# Recognition of a Flavodoxin-Like Domain by a Minibinder

Target, a flavodoxin-like fold domain-containing protein from Bacillaceae: MKVLLIVAHPRLNSLTFSITKHIQKGLHDKEYKSSILDLYREEFNPLLDEKGEEEWDNPMKGKPSYIAEKERKKLKRYDALIFVFPIWWYGLPAIMKGYIDRVFTYPAFTQINPQKVLWVGLAGETKEEFISNGHDETLRHQLIKGISEKMGVIDKEVEIFFDTMDRDKKFDYEKTMNKAYLLGTLF

Starting minibinder, 88 residues: GKEKTVNIKVKFSSEDLEATKYLTVPLKELDKYKKYIRKLAREFESAVKKLLGLDGETAEITIKFEFDDDDGKLTVDINVDAIIDDDN

The site lay along the target's C-terminal helix, from Lys175 to Leu186, bordered by Asp172 in a loop, Asp29 and Lys30 in another helix, and Lys116, Glu157 and Glu159 in strands. All structures and binding effects described here were predicted by computation, and none was measured. Each mutant was compared with the parent sequence, the best design up to that point.

## The first helix and the neighboring strands

Substituting binder Ala47 to Thr gave a mutant that ranked better. The starting design had no reliable placement on the target, whereas Thr47, in the binder's first helix, lay against target Tyr181 and Leu182 and hydrogen-bonded to Thr185. Threonine offers both a methyl group and a hydroxyl, which probably suited this meeting of nonpolar and polar surface. The mutant became the parent sequence.

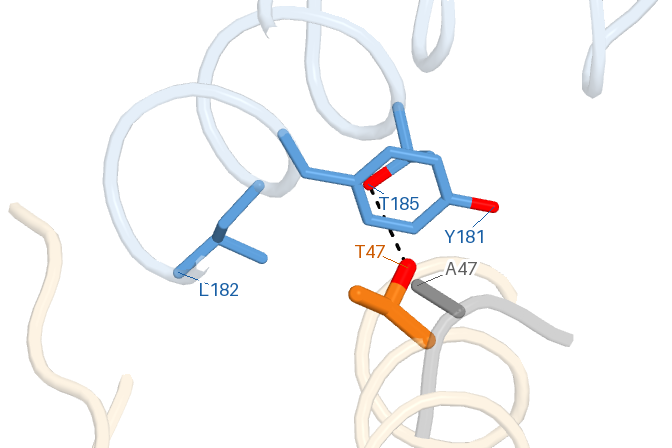
Binder Ala47 to Thr beside Tyr181, Leu182 and Thr185, with the old side chain in gray, the new one in orange and target residues in blue. Each close-up shows one of several predicted models, with close polar atoms joined by dashes; the description keeps to bonds found in a majority of the models.

Binder Thr5 to Lys left the ranking about the same. Neither side chain at this first-strand position made lasting contact with the target, so the added charge apparently had nothing to act on. Thr5 was retained.

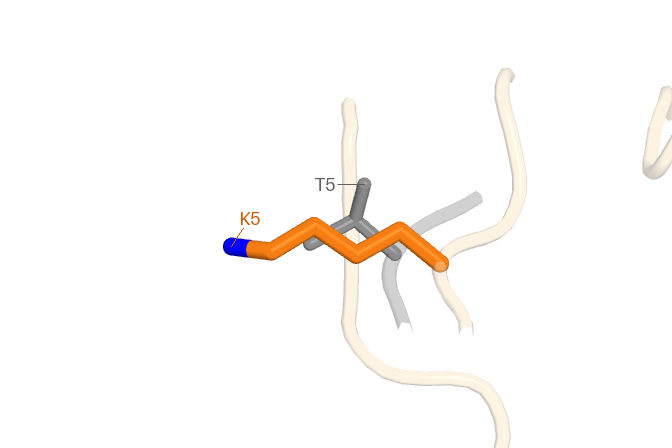
Binder Thr5 to Lys, with no target residue near enough to draw.

With binder Ala19 to Leu and Leu51 to Ile, predicted affinity rose. In the second strand, Ala19 had only grazed target Lys179, Leu182 and Leu186, but Leu19 nestled against Leu182, Leu183 and Leu186. Binder Leu17 also gained contact with target Lys179. In the helix, Ile51 met target Asn178 and Tyr181 just as leucine had. Fuller coverage of the target's leucines was a plausible explanation, although the substitutions were not separated. Both entered the parent sequence.

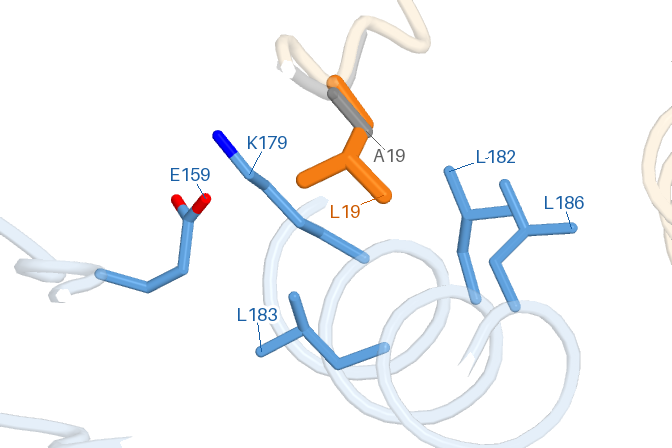
Binder Ala19 to Leu among target Glu159, Lys179, Leu182, Leu183 and Leu186.

The mutant carrying binder Phe44 to Gly ranked far worse. The phenyl ring had extended from the helix onto target Leu182 and Leu186, and without it no dependable complex was modelled. Glycine removes that nonpolar surface and also tends to destabilize helices, and either effect could have contributed.

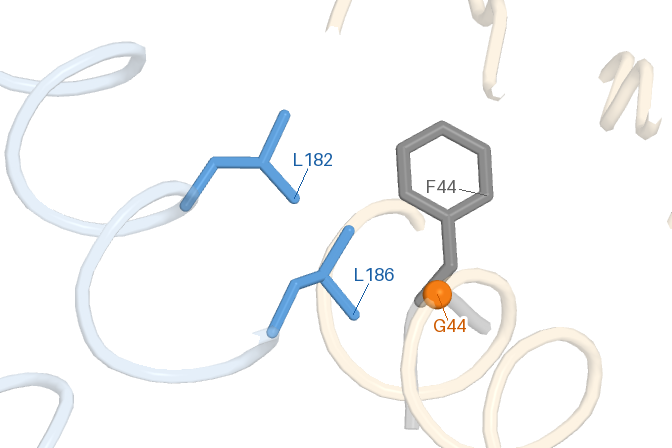
Binder Phe44 to Gly opposite target Leu182 and Leu186.

## Along the second strand

Binder Leu17 to Tyr and Lys21 to Arg together brought a large fall in predicted affinity. Leu17 had touched target Asn178, Lys179 and Leu182. Tyrosine met Lys175 and hydrogen-bonded to Asn178, but left the other two. Arg21 added a salt bridge to target Asp155 and, like lysine, sat near the positive Lys116, touched Glu157 and bonded to the Leu186 backbone, though it no longer nestled against that leucine. Elsewhere, binder Tyr22 and Lys50 gained interactions while Asp16 left target Lys175. The new polar bonds seemingly could not make up for lost nonpolar contact, and neither substitution was kept.

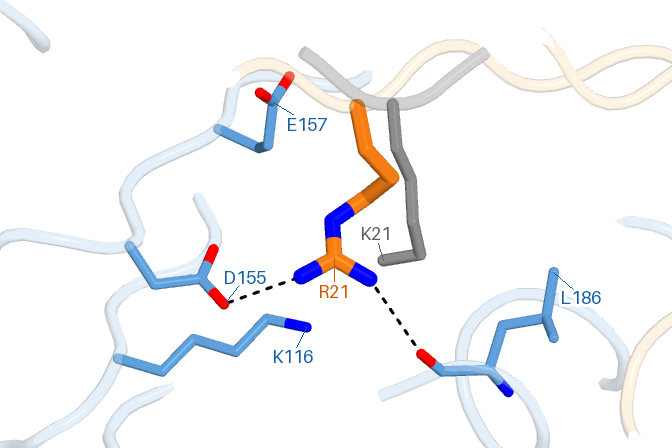
Binder Lys21 to Arg near target Lys116, Asp155, Glu157 and Leu186.

A mutant combining binder Leu19 to Asn, Lys21 to Arg and Ile51 to Leu was predicted to bind far more weakly. Asn19 hydrogen-bonded to target Glu159 and still touched Leu186, but gave up Leu182 and Leu183, while binder Leu17 lost target Lys179. Arg21 formed a salt bridge with target Glu157, Leu51 kept the contacts of isoleucine, and binder Lys50 came near the similarly charged target Lys25. An amide is a poor cover for leucines, which may have explained part of the decline.

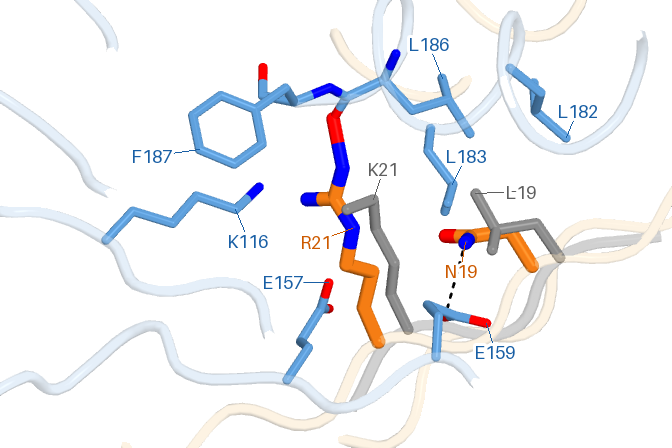
Binder Leu19 to Asn and Lys21 to Arg, with target Lys116, Glu157, Glu159, Leu182, Leu183 and Leu186.

## Facing the target's C-terminal helix

Binder Asp16 to His, paired with Thr47 to His, ranked far worse. In the parent sequence, the loop residue Asp16 had rested against target Lys175, close to the negative Asp172, and Thr47 had touched Tyr181, Leu182 and Thr185, with a hydrogen bond to the last. The mutant could not be placed with confidence. An imidazole ring may have been too bulky for the threonine's niche, but the loop substitution could also have been responsible.

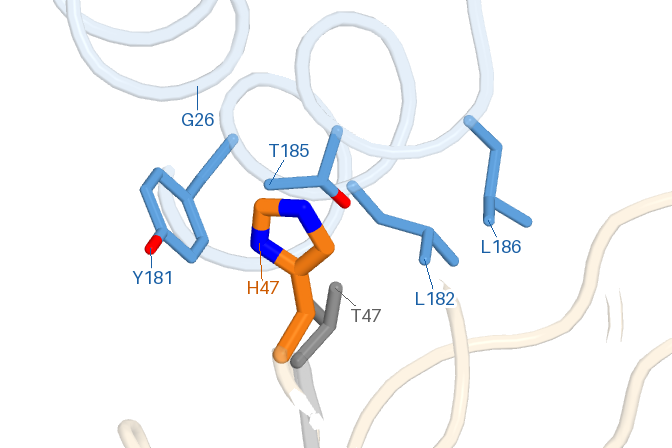
Binder Thr47 to His, overlaid on the parent's pose, near target Gly26, Tyr181, Leu182, Thr185 and Leu186.

Predicted affinity fell steeply when binder Phe44 was changed to Leu. The ring's contacts with target Leu182 and Leu186 gave way to an uncertain binding arrangement. Since leucine is nonpolar and favors helices, this result and the glycine mutant together suggested that the size or flat shape of phenylalanine mattered, beyond hydrophobicity alone.

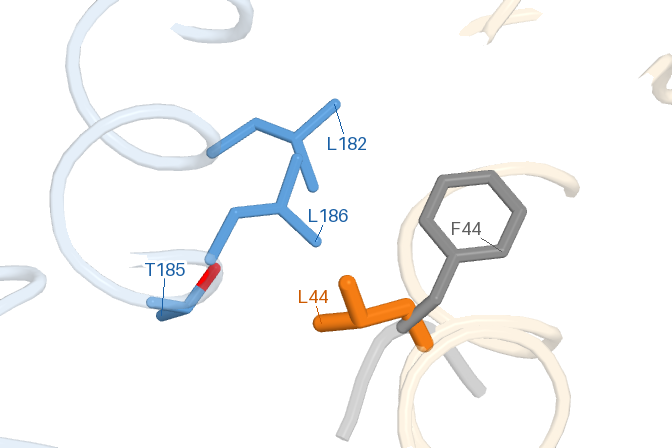
Binder Phe44 to Leu beside target Leu182, Thr185 and Leu186.

The substitutions Ser13 to Lys, Leu19 to Ile and Leu27 to Glu made the binder rank worse. Position 13 in the first strand and position 27 in a loop had no steady target contact before or after. Ile19 kept target Leu182 and Leu183 but lost Leu186, perhaps because its branch lies closer to the backbone. Effects of the two new charges on the binder itself could not be excluded.

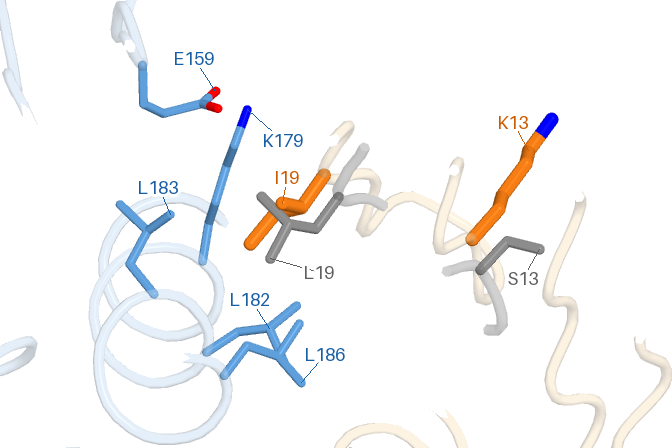
Binder Leu19 to Ile and Ser13 to Lys, with target Glu159, Lys179, Leu182, Leu183 and Leu186.

Changing binder Leu17 to Tyr, Glu43 to Ala and Ile51 to Lys lowered predicted affinity sharply. This time Tyr17 kept all of leucine's partners and hydrogen-bonded to target Asn178, so lost contact at 17 could not explain both tyrosine mutants. In the helix, Ala43 gave up the salt bridge to target Lys30 and only brushed Thr185 and Leu186, while Lys51 kept Tyr181 but lost Asn178. These losses may have outweighed new interactions of binder Thr20 with target Glu159, and of binder Lys21 and Leu23 with target Asp155.

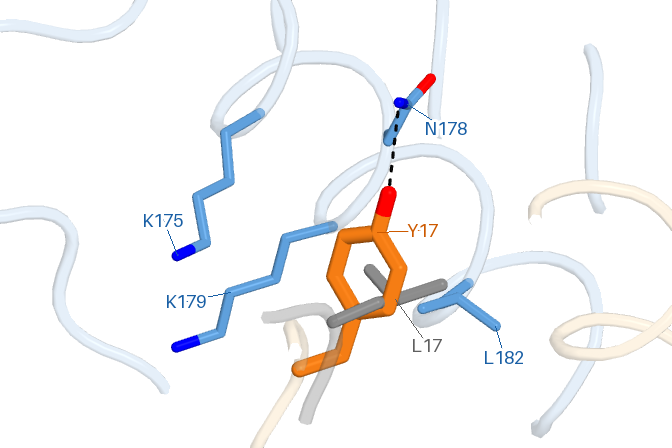
Binder Leu17 to Tyr beside target Lys175, Asn178, Lys179 and Leu182.

The binder with Leu19 to Ile, Phe44 to Lys and Ile51 to Leu ranked far worse. Positions 19 and 44 had jointly covered target Leu182 and Leu186, with 51 against Asn178 and Tyr181, but the mutant found no convincing placement. A charge in place of the ring was the likeliest cause, given the earlier results at 44, although it was not tested alone.

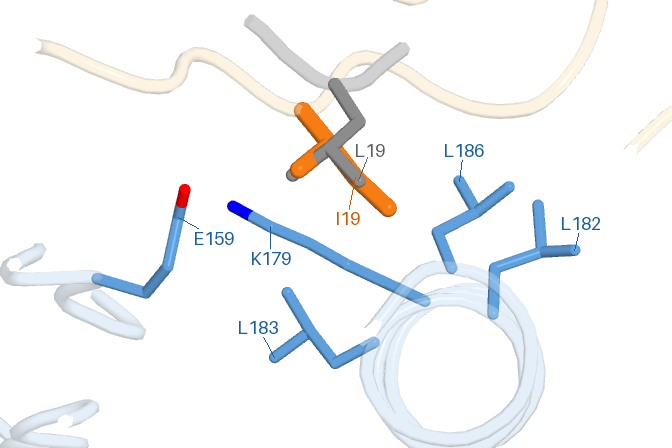
Binder Leu19 to Ile near target Glu159, Lys179, Leu182, Leu183 and Leu186.

## A loop and the third strand

With binder Leu54 to Asp, Ala59 to Gly and Ile61 to Leu, the mutant was predicted to bind more tightly. Neither the loop position 54 nor the third-strand positions 59 and 61 touched the target steadily, before or after. Contacts therefore did not explain the gain, which might have arisen within the binder's own fold. All three joined the parent sequence.

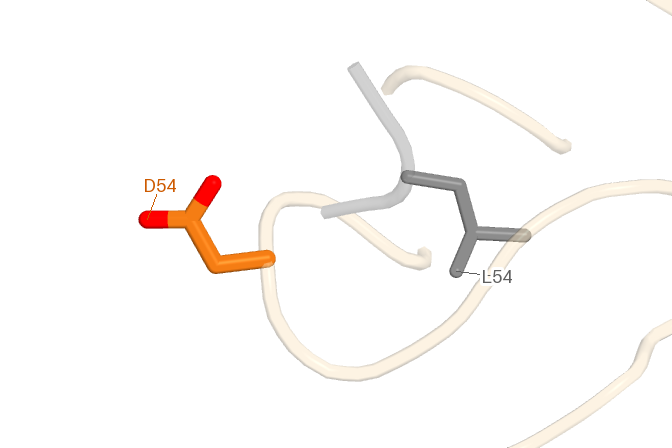
Binder Leu54 to Asp, with the old binder overlaid on the new pose and no target residue within drawing range.

## Around target Leu186

Binder Leu40 to Phe ranked far worse. This helix position had only skimmed target Leu186, and the ring made fuller contact, but the whole binder shifted. Binder Phe12 lost Leu186, Leu17 lost Asn178, and Asp16 moved away from Asp172. Salt bridges appeared from binder Asp16, Glu18 and Lys21 to target Lys175, Lys127 and Asp155, respectively. The extra bulk seemed to have pushed the binder out of a better overall fit.

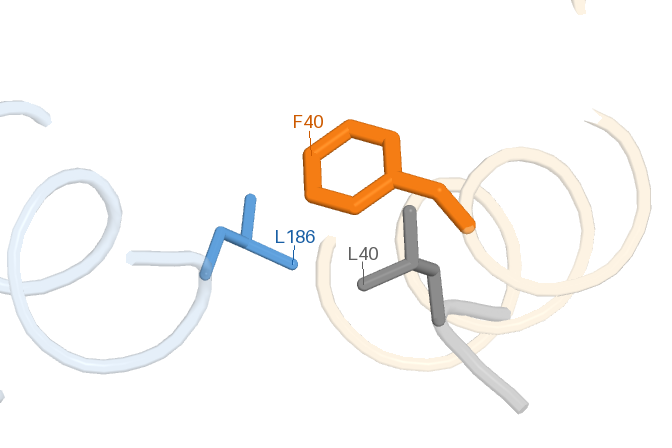
Binder Leu40 to Phe next to target Leu186.

Predicted affinity dropped greatly with binder Phe12 to Tyr, Leu40 to Gln and Thr47 to Val. No trustworthy complex was obtained. The first two substitutions put polar groups at positions that had adjoined target Leu186, while valine kept threonine's shape but lacked the hydroxyl for bonding to target Thr185. Any of the three could have contributed.

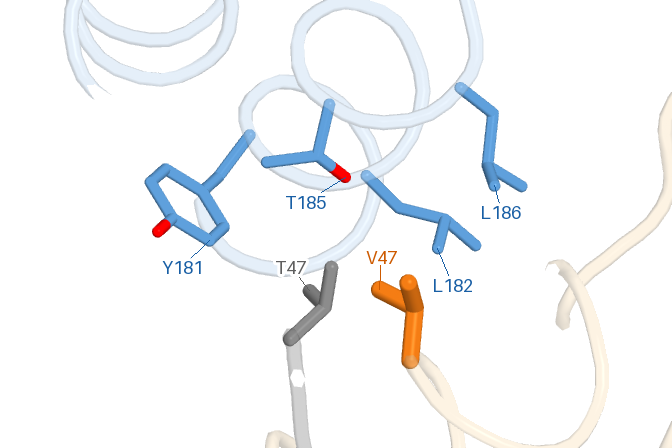
Binder Thr47 to Val facing target Tyr181, Leu182, Thr185 and Leu186.

Binder Phe12 to Tyr, Phe44 to Lys and Lys50 to Val produced a mutant that ranked far worse. Both phenylalanines had touched target Leu186, and Lys50 had lain against Tyr181, whereas the mutant's position remained unresolved. Losing the ring at 44 might have sufficed, so little could be concluded about the other two substitutions.

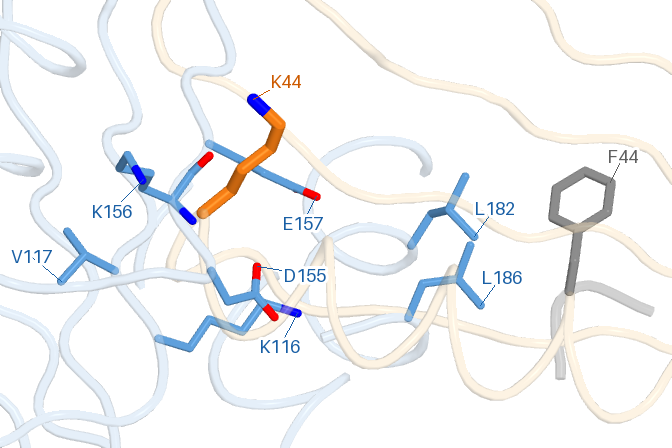
Binder Phe44 to Lys, overlaid on the parent's pose, with target Lys116, Asp155, Glu157, Leu182 and Leu186.

## The interface as a whole

The best design carried Leu19, Thr47, Ile51, Asp54, Gly59 and Leu61 as its substitutions. It ranked far better than the start and had a confidently predicted interface.

Final sequence: GKEKTVNIKVKFSSEDLELTKYLTVPLKELDKYKKYIRKLAREFESTVKKILGDDGETGELTIKFEFDDDDGKLTVDINVDAIIDDDN

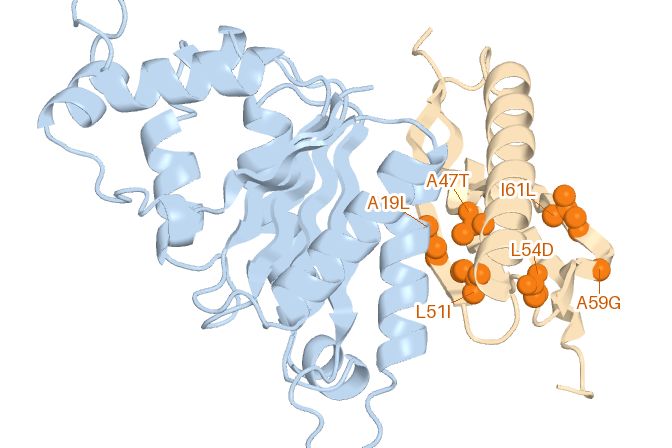
The final complex, with the target in pale blue, the binder in pale orange and side chains that differ from the start as orange spheres.

The predictions favored close nonpolar coverage of target Leu182, Leu183 and Leu186, supplied by binder Phe44 and Leu19 and flanked by Phe12 and Leu17. Beside this patch they favored a small hydroxyl-bearing residue, Thr47, bonded to target Thr185, with binder Lys50 and Ile51 against Tyr181. At the rim, binder Glu43 paired with target Lys30, and binder Lys21 with target Glu157. The single substitutions gave the firmest guidance: keep the phenyl ring at 44, prefer threonine to alanine at 47, and avoid phenylalanine at 40. The combined mutants argued more tentatively against polar groups facing the target's leucines, and against trading a close fit for extra hydrogen bonds or salt bridges at the rim.